# Shaping a minibinder to a DUF5615 protein

A tryptophan on a β-strand marks the binding site on this target, a DUF5615 domain-containing protein from *Rubidibacter lacunae*. The binder is a 69-residue miniprotein. Every structure and binding effect here is a computer prediction, not a measurement.

Target sequence: MLRSTPAPILVPEATESLKLLLDENLSPNIAQTLCEEDLVDAVSIRNRGHCGRSDREVWALAYKEDRILVTANVKDFEAIARASEVHGGLILLLDADLRRSEQLESLRMAIPLVQRELAEGRGMINRALYFGWRSGVQYFWEIPREQAIDEFA

Starting binder sequence: QIIEVRFRLGRYNVVIVAENLDAFEAALLSALERAEEREGISEEEAEELLEEGLEEAEEFAEELEEAAQ

That tryptophan, W141, shares its strand with V137, Y139 and F140. The binder's second strand pairs with this one through backbone hydrogen bonds, and its first helix lies over the target's V137, Y139 and W141. Charged target residues flank the site, including E78, R82, E117 and R122.

Each design is compared with its parent, the best design up to that point. All changes are in the binder.

## 1. Positions 12 and 27

Changing Y to S at position 12 and A to S at position 27 is predicted to boost binding. On the second strand, Y12 rests against the target's W141 and P144. Serine keeps the P144 contact and hydrogen-bonds to W141 and the E142 backbone. In the helix, position 27 trades packing on target V137 for a hydrogen bond to the Q138 backbone. Either small hydroxyl could be responsible, and both carry forward in the new parent.

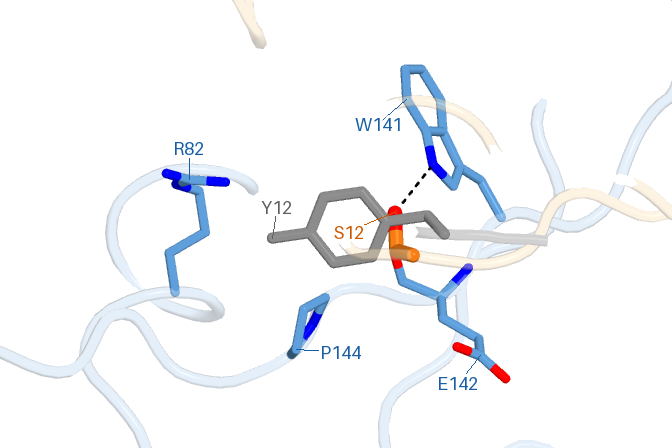
Y to S at position 12 near target W141, E142 and P144, with the old side chain gray, the new one orange and target residues blue. Only one of the repeated predictions is pictured each time, with dashes for its possible hydrogen bonds; the description keeps to bonds found in a majority of the models.

## 2. Positions 18 and 35

With A to Y at position 18 and A to I at position 35, computed binding goes down sharply. Tyrosine loses alanine's faint contact with target Q138, while helix position 35 packs on W141 as before. Binder L9 comes off W141. Crowding is plausible, but neither change is isolated. The parent stays.

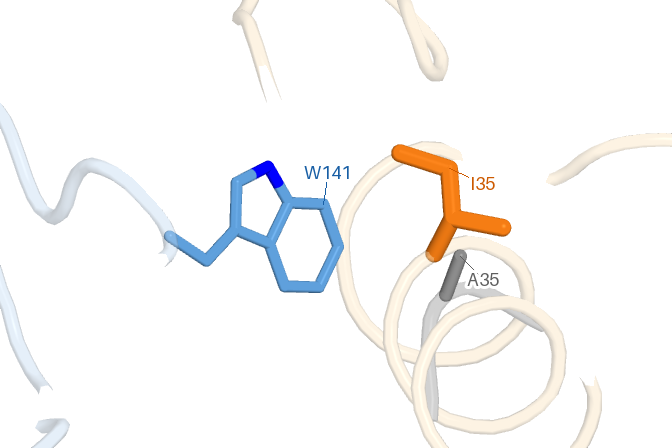
A to I at position 35 beside target W141.

## 3. Positions 6 and 38

Changing R to P at position 6 and R to N at position 38 is predicted to be harmless. R6, on the first strand, gives up a salt bridge to target E142 but also escapes the like charge of R122. Helix residue R38 loses its bridge to target E78. Neither replacement makes steady contact, so these bridges look dispensable. The parent is kept.

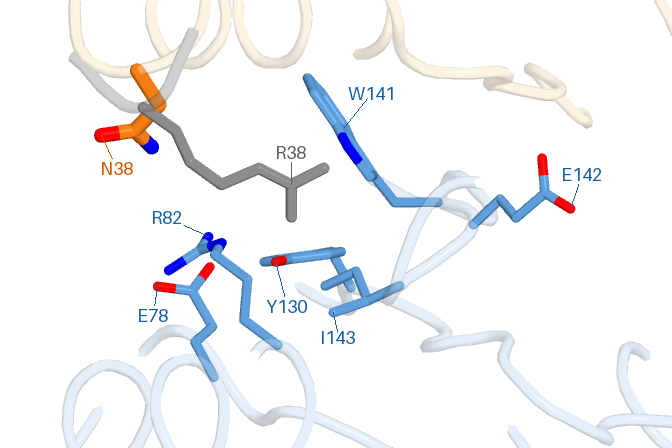
R to N at position 38, with target E78, R82 and W141.

## 4. Positions 30 and 31

The modelled interface deteriorates severely with S to T at position 30 and A to K at position 31. In the parent's helix, S30 touches target V137 and hydrogen-bonds to Y139, and A31 packs on Y139. The new design cannot be placed reliably, so its contacts are unknown. A long, charged lysine may suit this aromatic surface poorly, though threonine could share the blame. Both are discarded.

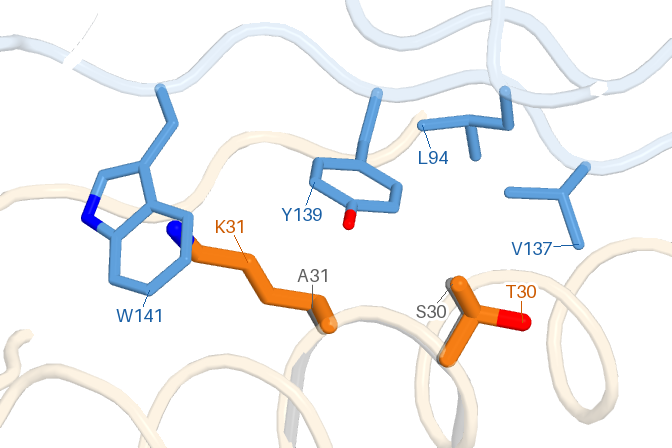
S to T at position 30 and A to K at position 31, overlaid on the parent's pose near target V137 and Y139.

## 5. Position 12

On its own, S to N at position 12 is expected to hurt binding. Asparagine still bonds to the target's E142 backbone, but merely packs on W141 and no longer lies against P144. Serine's shorter side chain probably places its polar group better, and it stays.

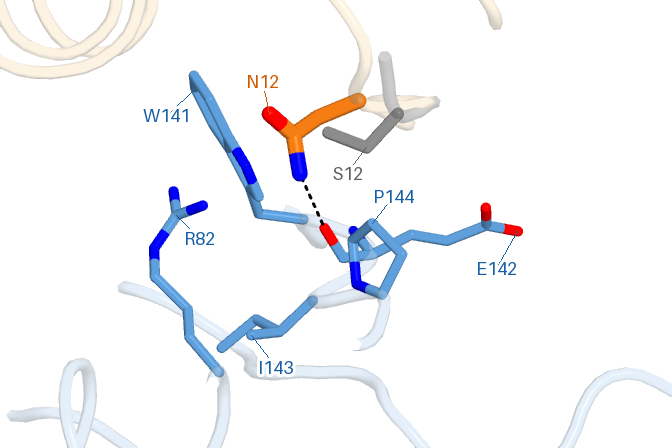
S to N at position 12, with target W141, E142 and P144.

## 6. Position 39

Computed binding holds steady after E to I at position 39. The helix glutamate bridges to target R82 and packs on W141, whereas isoleucine has no lasting contact. Those interactions apparently add little, and the parent is unchanged.

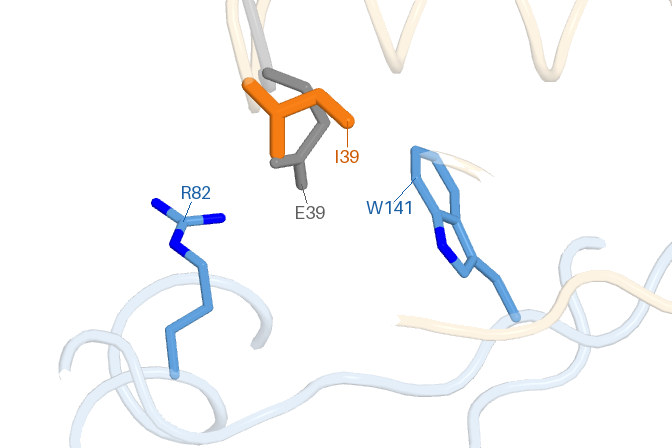
E to I at position 39 near target R82 and W141.

## 7. Position 15

With V to R at position 15, computed binding goes up. The strand keeps its backbone pairing with target F140, and arginine reaches out to form a salt bridge with E117 and pack on R122. These gains seem to outweigh the nearby positive charges of R122 and R127. This design becomes the parent.

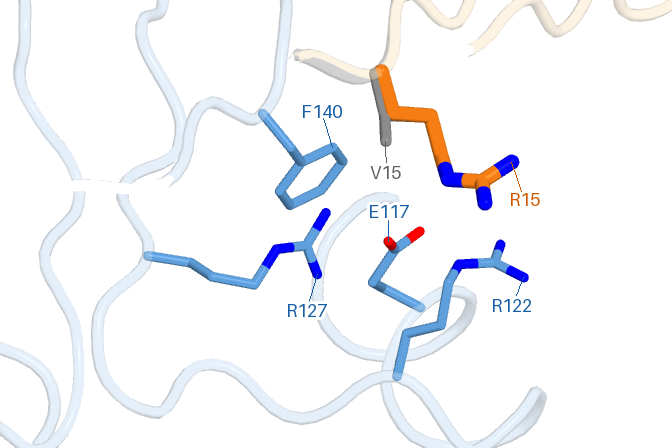
V to R at position 15 among target E117, R122, R127 and F140.

## 8. Positions 6 and 14

Together, R to Q at position 6 and V to N at position 14 are predicted to diminish binding. Position 6 loses only a marginal contact with target E142. V14 packs on both Y139 and W141, while asparagine lets go of Y139 and bonds to the E142 backbone. Binder N13 also loses its backbone pairing with E142. A polar amide between aromatic rings is the likelier culprit, though it is not tested alone. The parent stands.

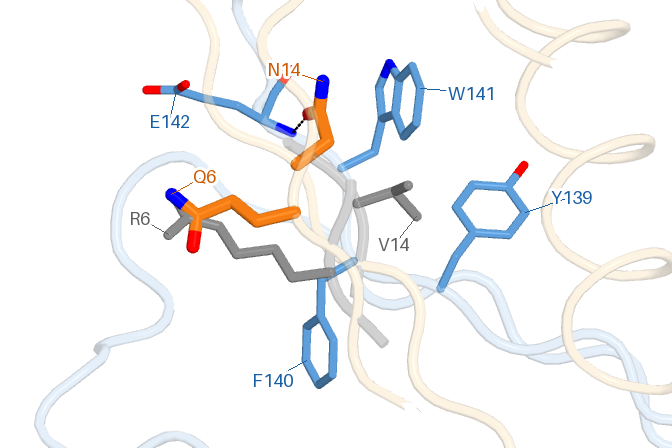
V to N at position 14 and R to Q at position 6, with target Y139, W141 and E142.

## 9. Positions 30 and 31

The modelled interface improves with S to D at position 30 and A to V at position 31. Aspartate keeps the hydrogen bond to target Y139 and now packs on it as well as on V137. Valine reaches both Y139 and W141, where alanine reaches only Y139. Fuller coverage of the rings may explain the gain, despite looser contacts at binder S12. The pair enters the parent.

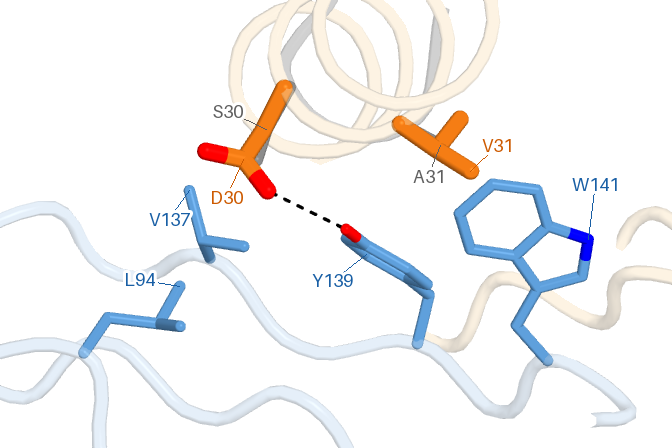
S to D at position 30 and A to V at position 31 against target V137, Y139 and W141.

## 10. Positions 15 and 38

Changing R to E at both positions 15 and 38 is predicted to be neutral. E15 bridges to target R122 and R127 but sits near E117, and E38 bridges to R82 and R145 but sits near E78. Each faces mixed charges, so reversal seems to exchange one set of partners for another. The arginines stay.

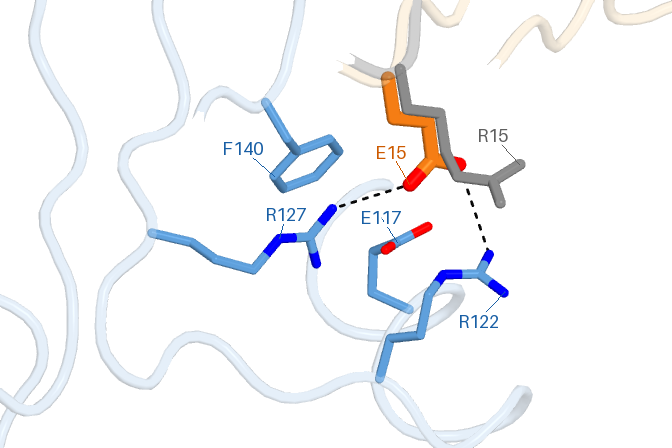
R to E at position 15 among target E117, R122 and R127.

## 11. Positions 31 and 37

With V to F at position 31 and E to K at position 37, the modelled interface is about as good as before. Phenylalanine covers the same target rings, Y139 and W141, but binder V14 loses Y139 and L9 loses W141, perhaps offsetting the added surface. Helix position 37 loses only a fleeting contact with target K75. Neither change is kept.

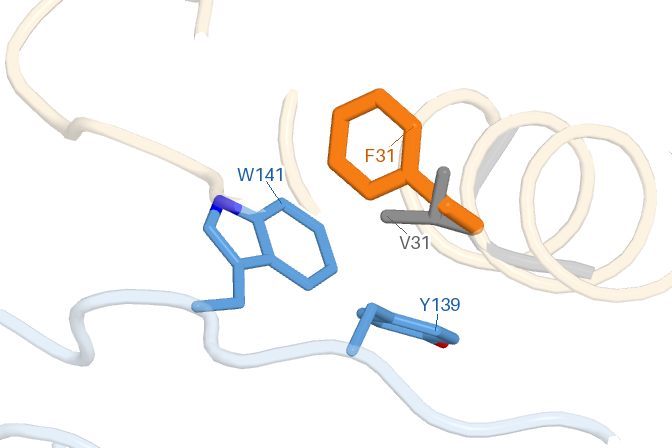
V to F at position 31 against target Y139 and W141.

## 12. Positions 16 and 34

Combining I to Y at position 16 with R to K at position 34 is predicted to be very harmful. Strand position 16 still packs on target Y139. In the helix, lysine retains arginine's packing on Y130 and W141 but not its hydrogen bond to Y139. Binder N13 also loses its bonds to E142. Either the extra ring or the missing guanidinium could be the cause, and the parent remains.

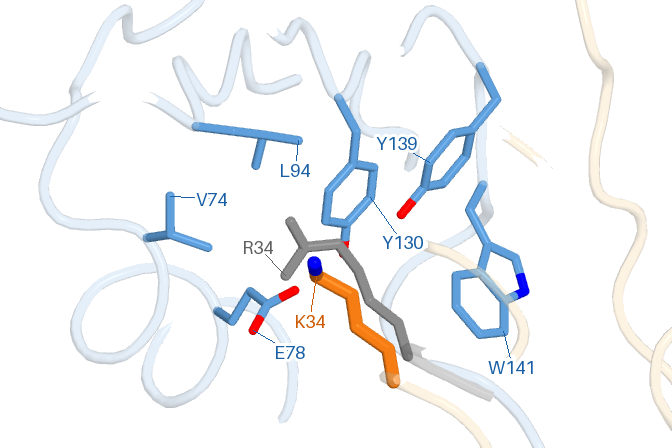
R to K at position 34, with target Y130, Y139 and W141.

## 13. Positions 14 and 37

Computed binding scarcely moves with V to M at position 14 and E to Y at position 37. Methionine preserves the hydrophobic packing on target Y139 and W141. Tyrosine adds packing on K75 and E78 and a hydrogen bond to E78, with no net benefit from the pair. The parent is retained.

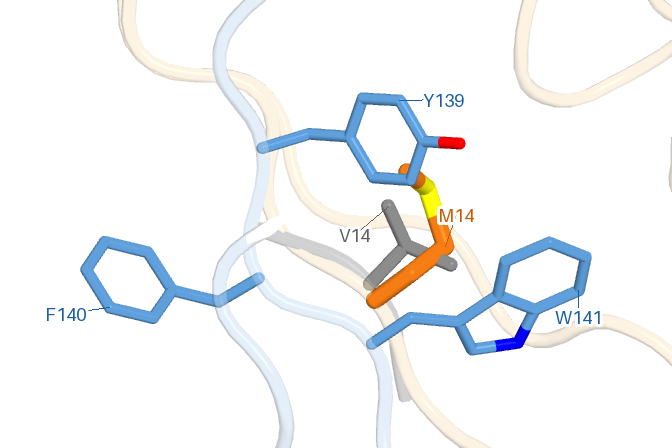
V to M at position 14 against target Y139 and W141.

## 14. Positions 9 and 26

Changing L to K at position 9 and A to V at position 26 is expected to hurt badly. Lysine abandons the first strand's packing on target W141, valine presses on S135, which alanine only grazes, and binder E4 loses its bridge to R116. Charge near the tryptophan or bulk near S135 might be responsible. Both changes are dropped.

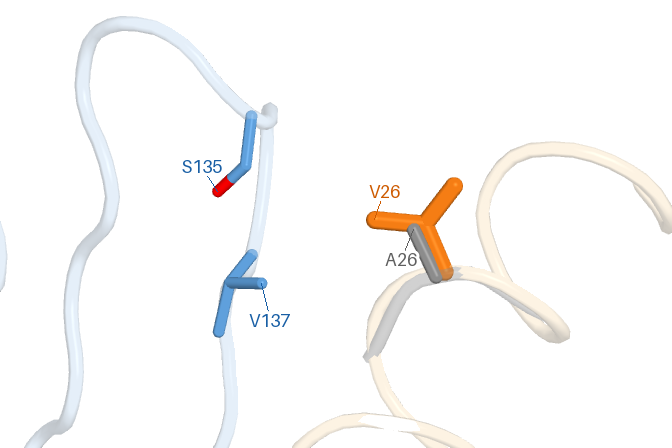
A to V at position 26 near target S135 and V137.

## 15. Positions 18 and 31

Computed binding goes down steeply with A to I at position 18 and V to I at position 31. Position 18 still only brushes target Q138 and position 31 still covers Y139 and W141, although binder A35 loses W141. The contacts explain little. Design 2 also enlarges A18, which casts suspicion there without proving it. The parent stays.

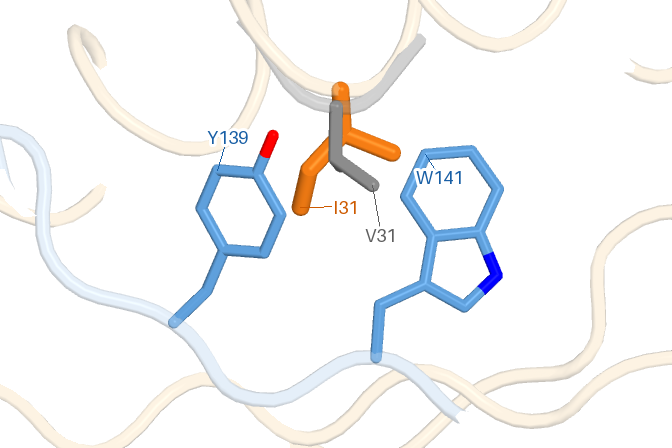
V to I at position 31 against target Y139 and W141.

## 16. Position 12

Alone, S to W at position 12 is predicted to diminish binding greatly. Tryptophan packs on target W141, E142 and P144, which serine only skims in this parent. More contact is thus no guarantee of a better fit, and the large ring may strain this end of the strand. Serine is kept.

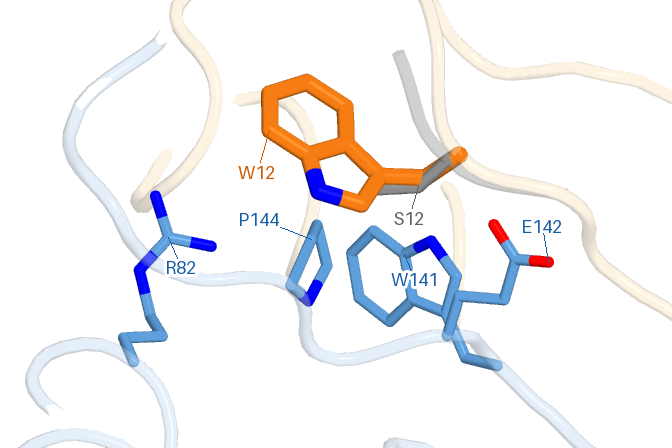
S to W at position 12 beside target W141, E142 and P144.

## 17. Positions 2, 9, 36 and 39

The combination of I to M at position 2, L to V at position 9, E to M at position 36 and E to D at position 39 is predicted to be helpful. Near the N-terminus, M2 packs on target L113, whereas I2 only grazes R116. V9 and D39 both draw back from W141, and position 36 has no steady contact either way. The new hydrophobic contact may matter, but no single change can take the credit. All are adopted.

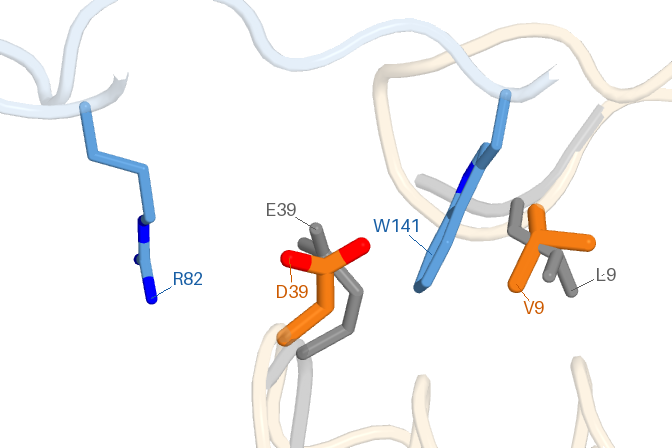
E to D at position 39 and L to V at position 9, with target R82 and W141.

## What the target wants

Design 17 is the best overall, with a confidently modelled interface and far better predicted binding than the start.

Final binder sequence: QMIEVRFRVGRSNVRIVAENLDAFEASLLDVLERAMERDGISEEEAEELLEEGLEEAEEFAEELEEAAQ

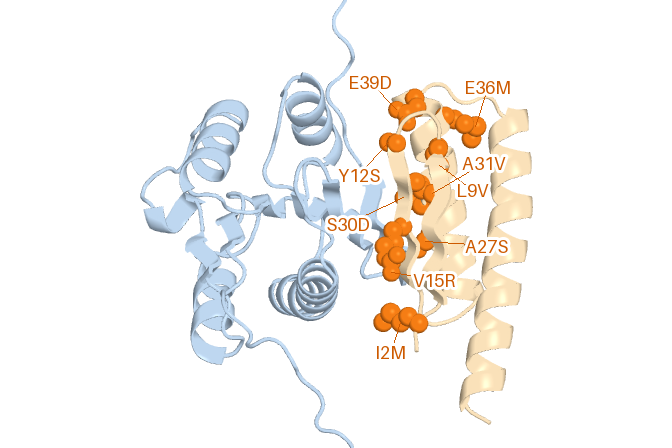
The final complex, with the target pale blue, the binder pale orange and side chains that differ from the start as orange spheres.

The predictions favor a binder strand paired with the target's F140 and E142, together with close coverage of Y139 and W141. That coverage comes from hydrophobic residues at binder positions 14, 16, 31 and 35, with D30 and R34 hydrogen-bonding to Y139. Position 12 does best with a small serine. At position 15, arginine is favored over valine, and glutamate also appears workable among the mixed charges. The best design also has S27 bonding to the target's Q138 backbone and M2 on L113, while positions 6 and 37 to 39 look tolerant.

The clearest changes to avoid are asparagine and tryptophan at position 12. On the weaker evidence of paired changes, the predictions also disfavor lysine at 9, 31 or 34, asparagine at 14, and extra bulk at 16, 18, 26 or 35.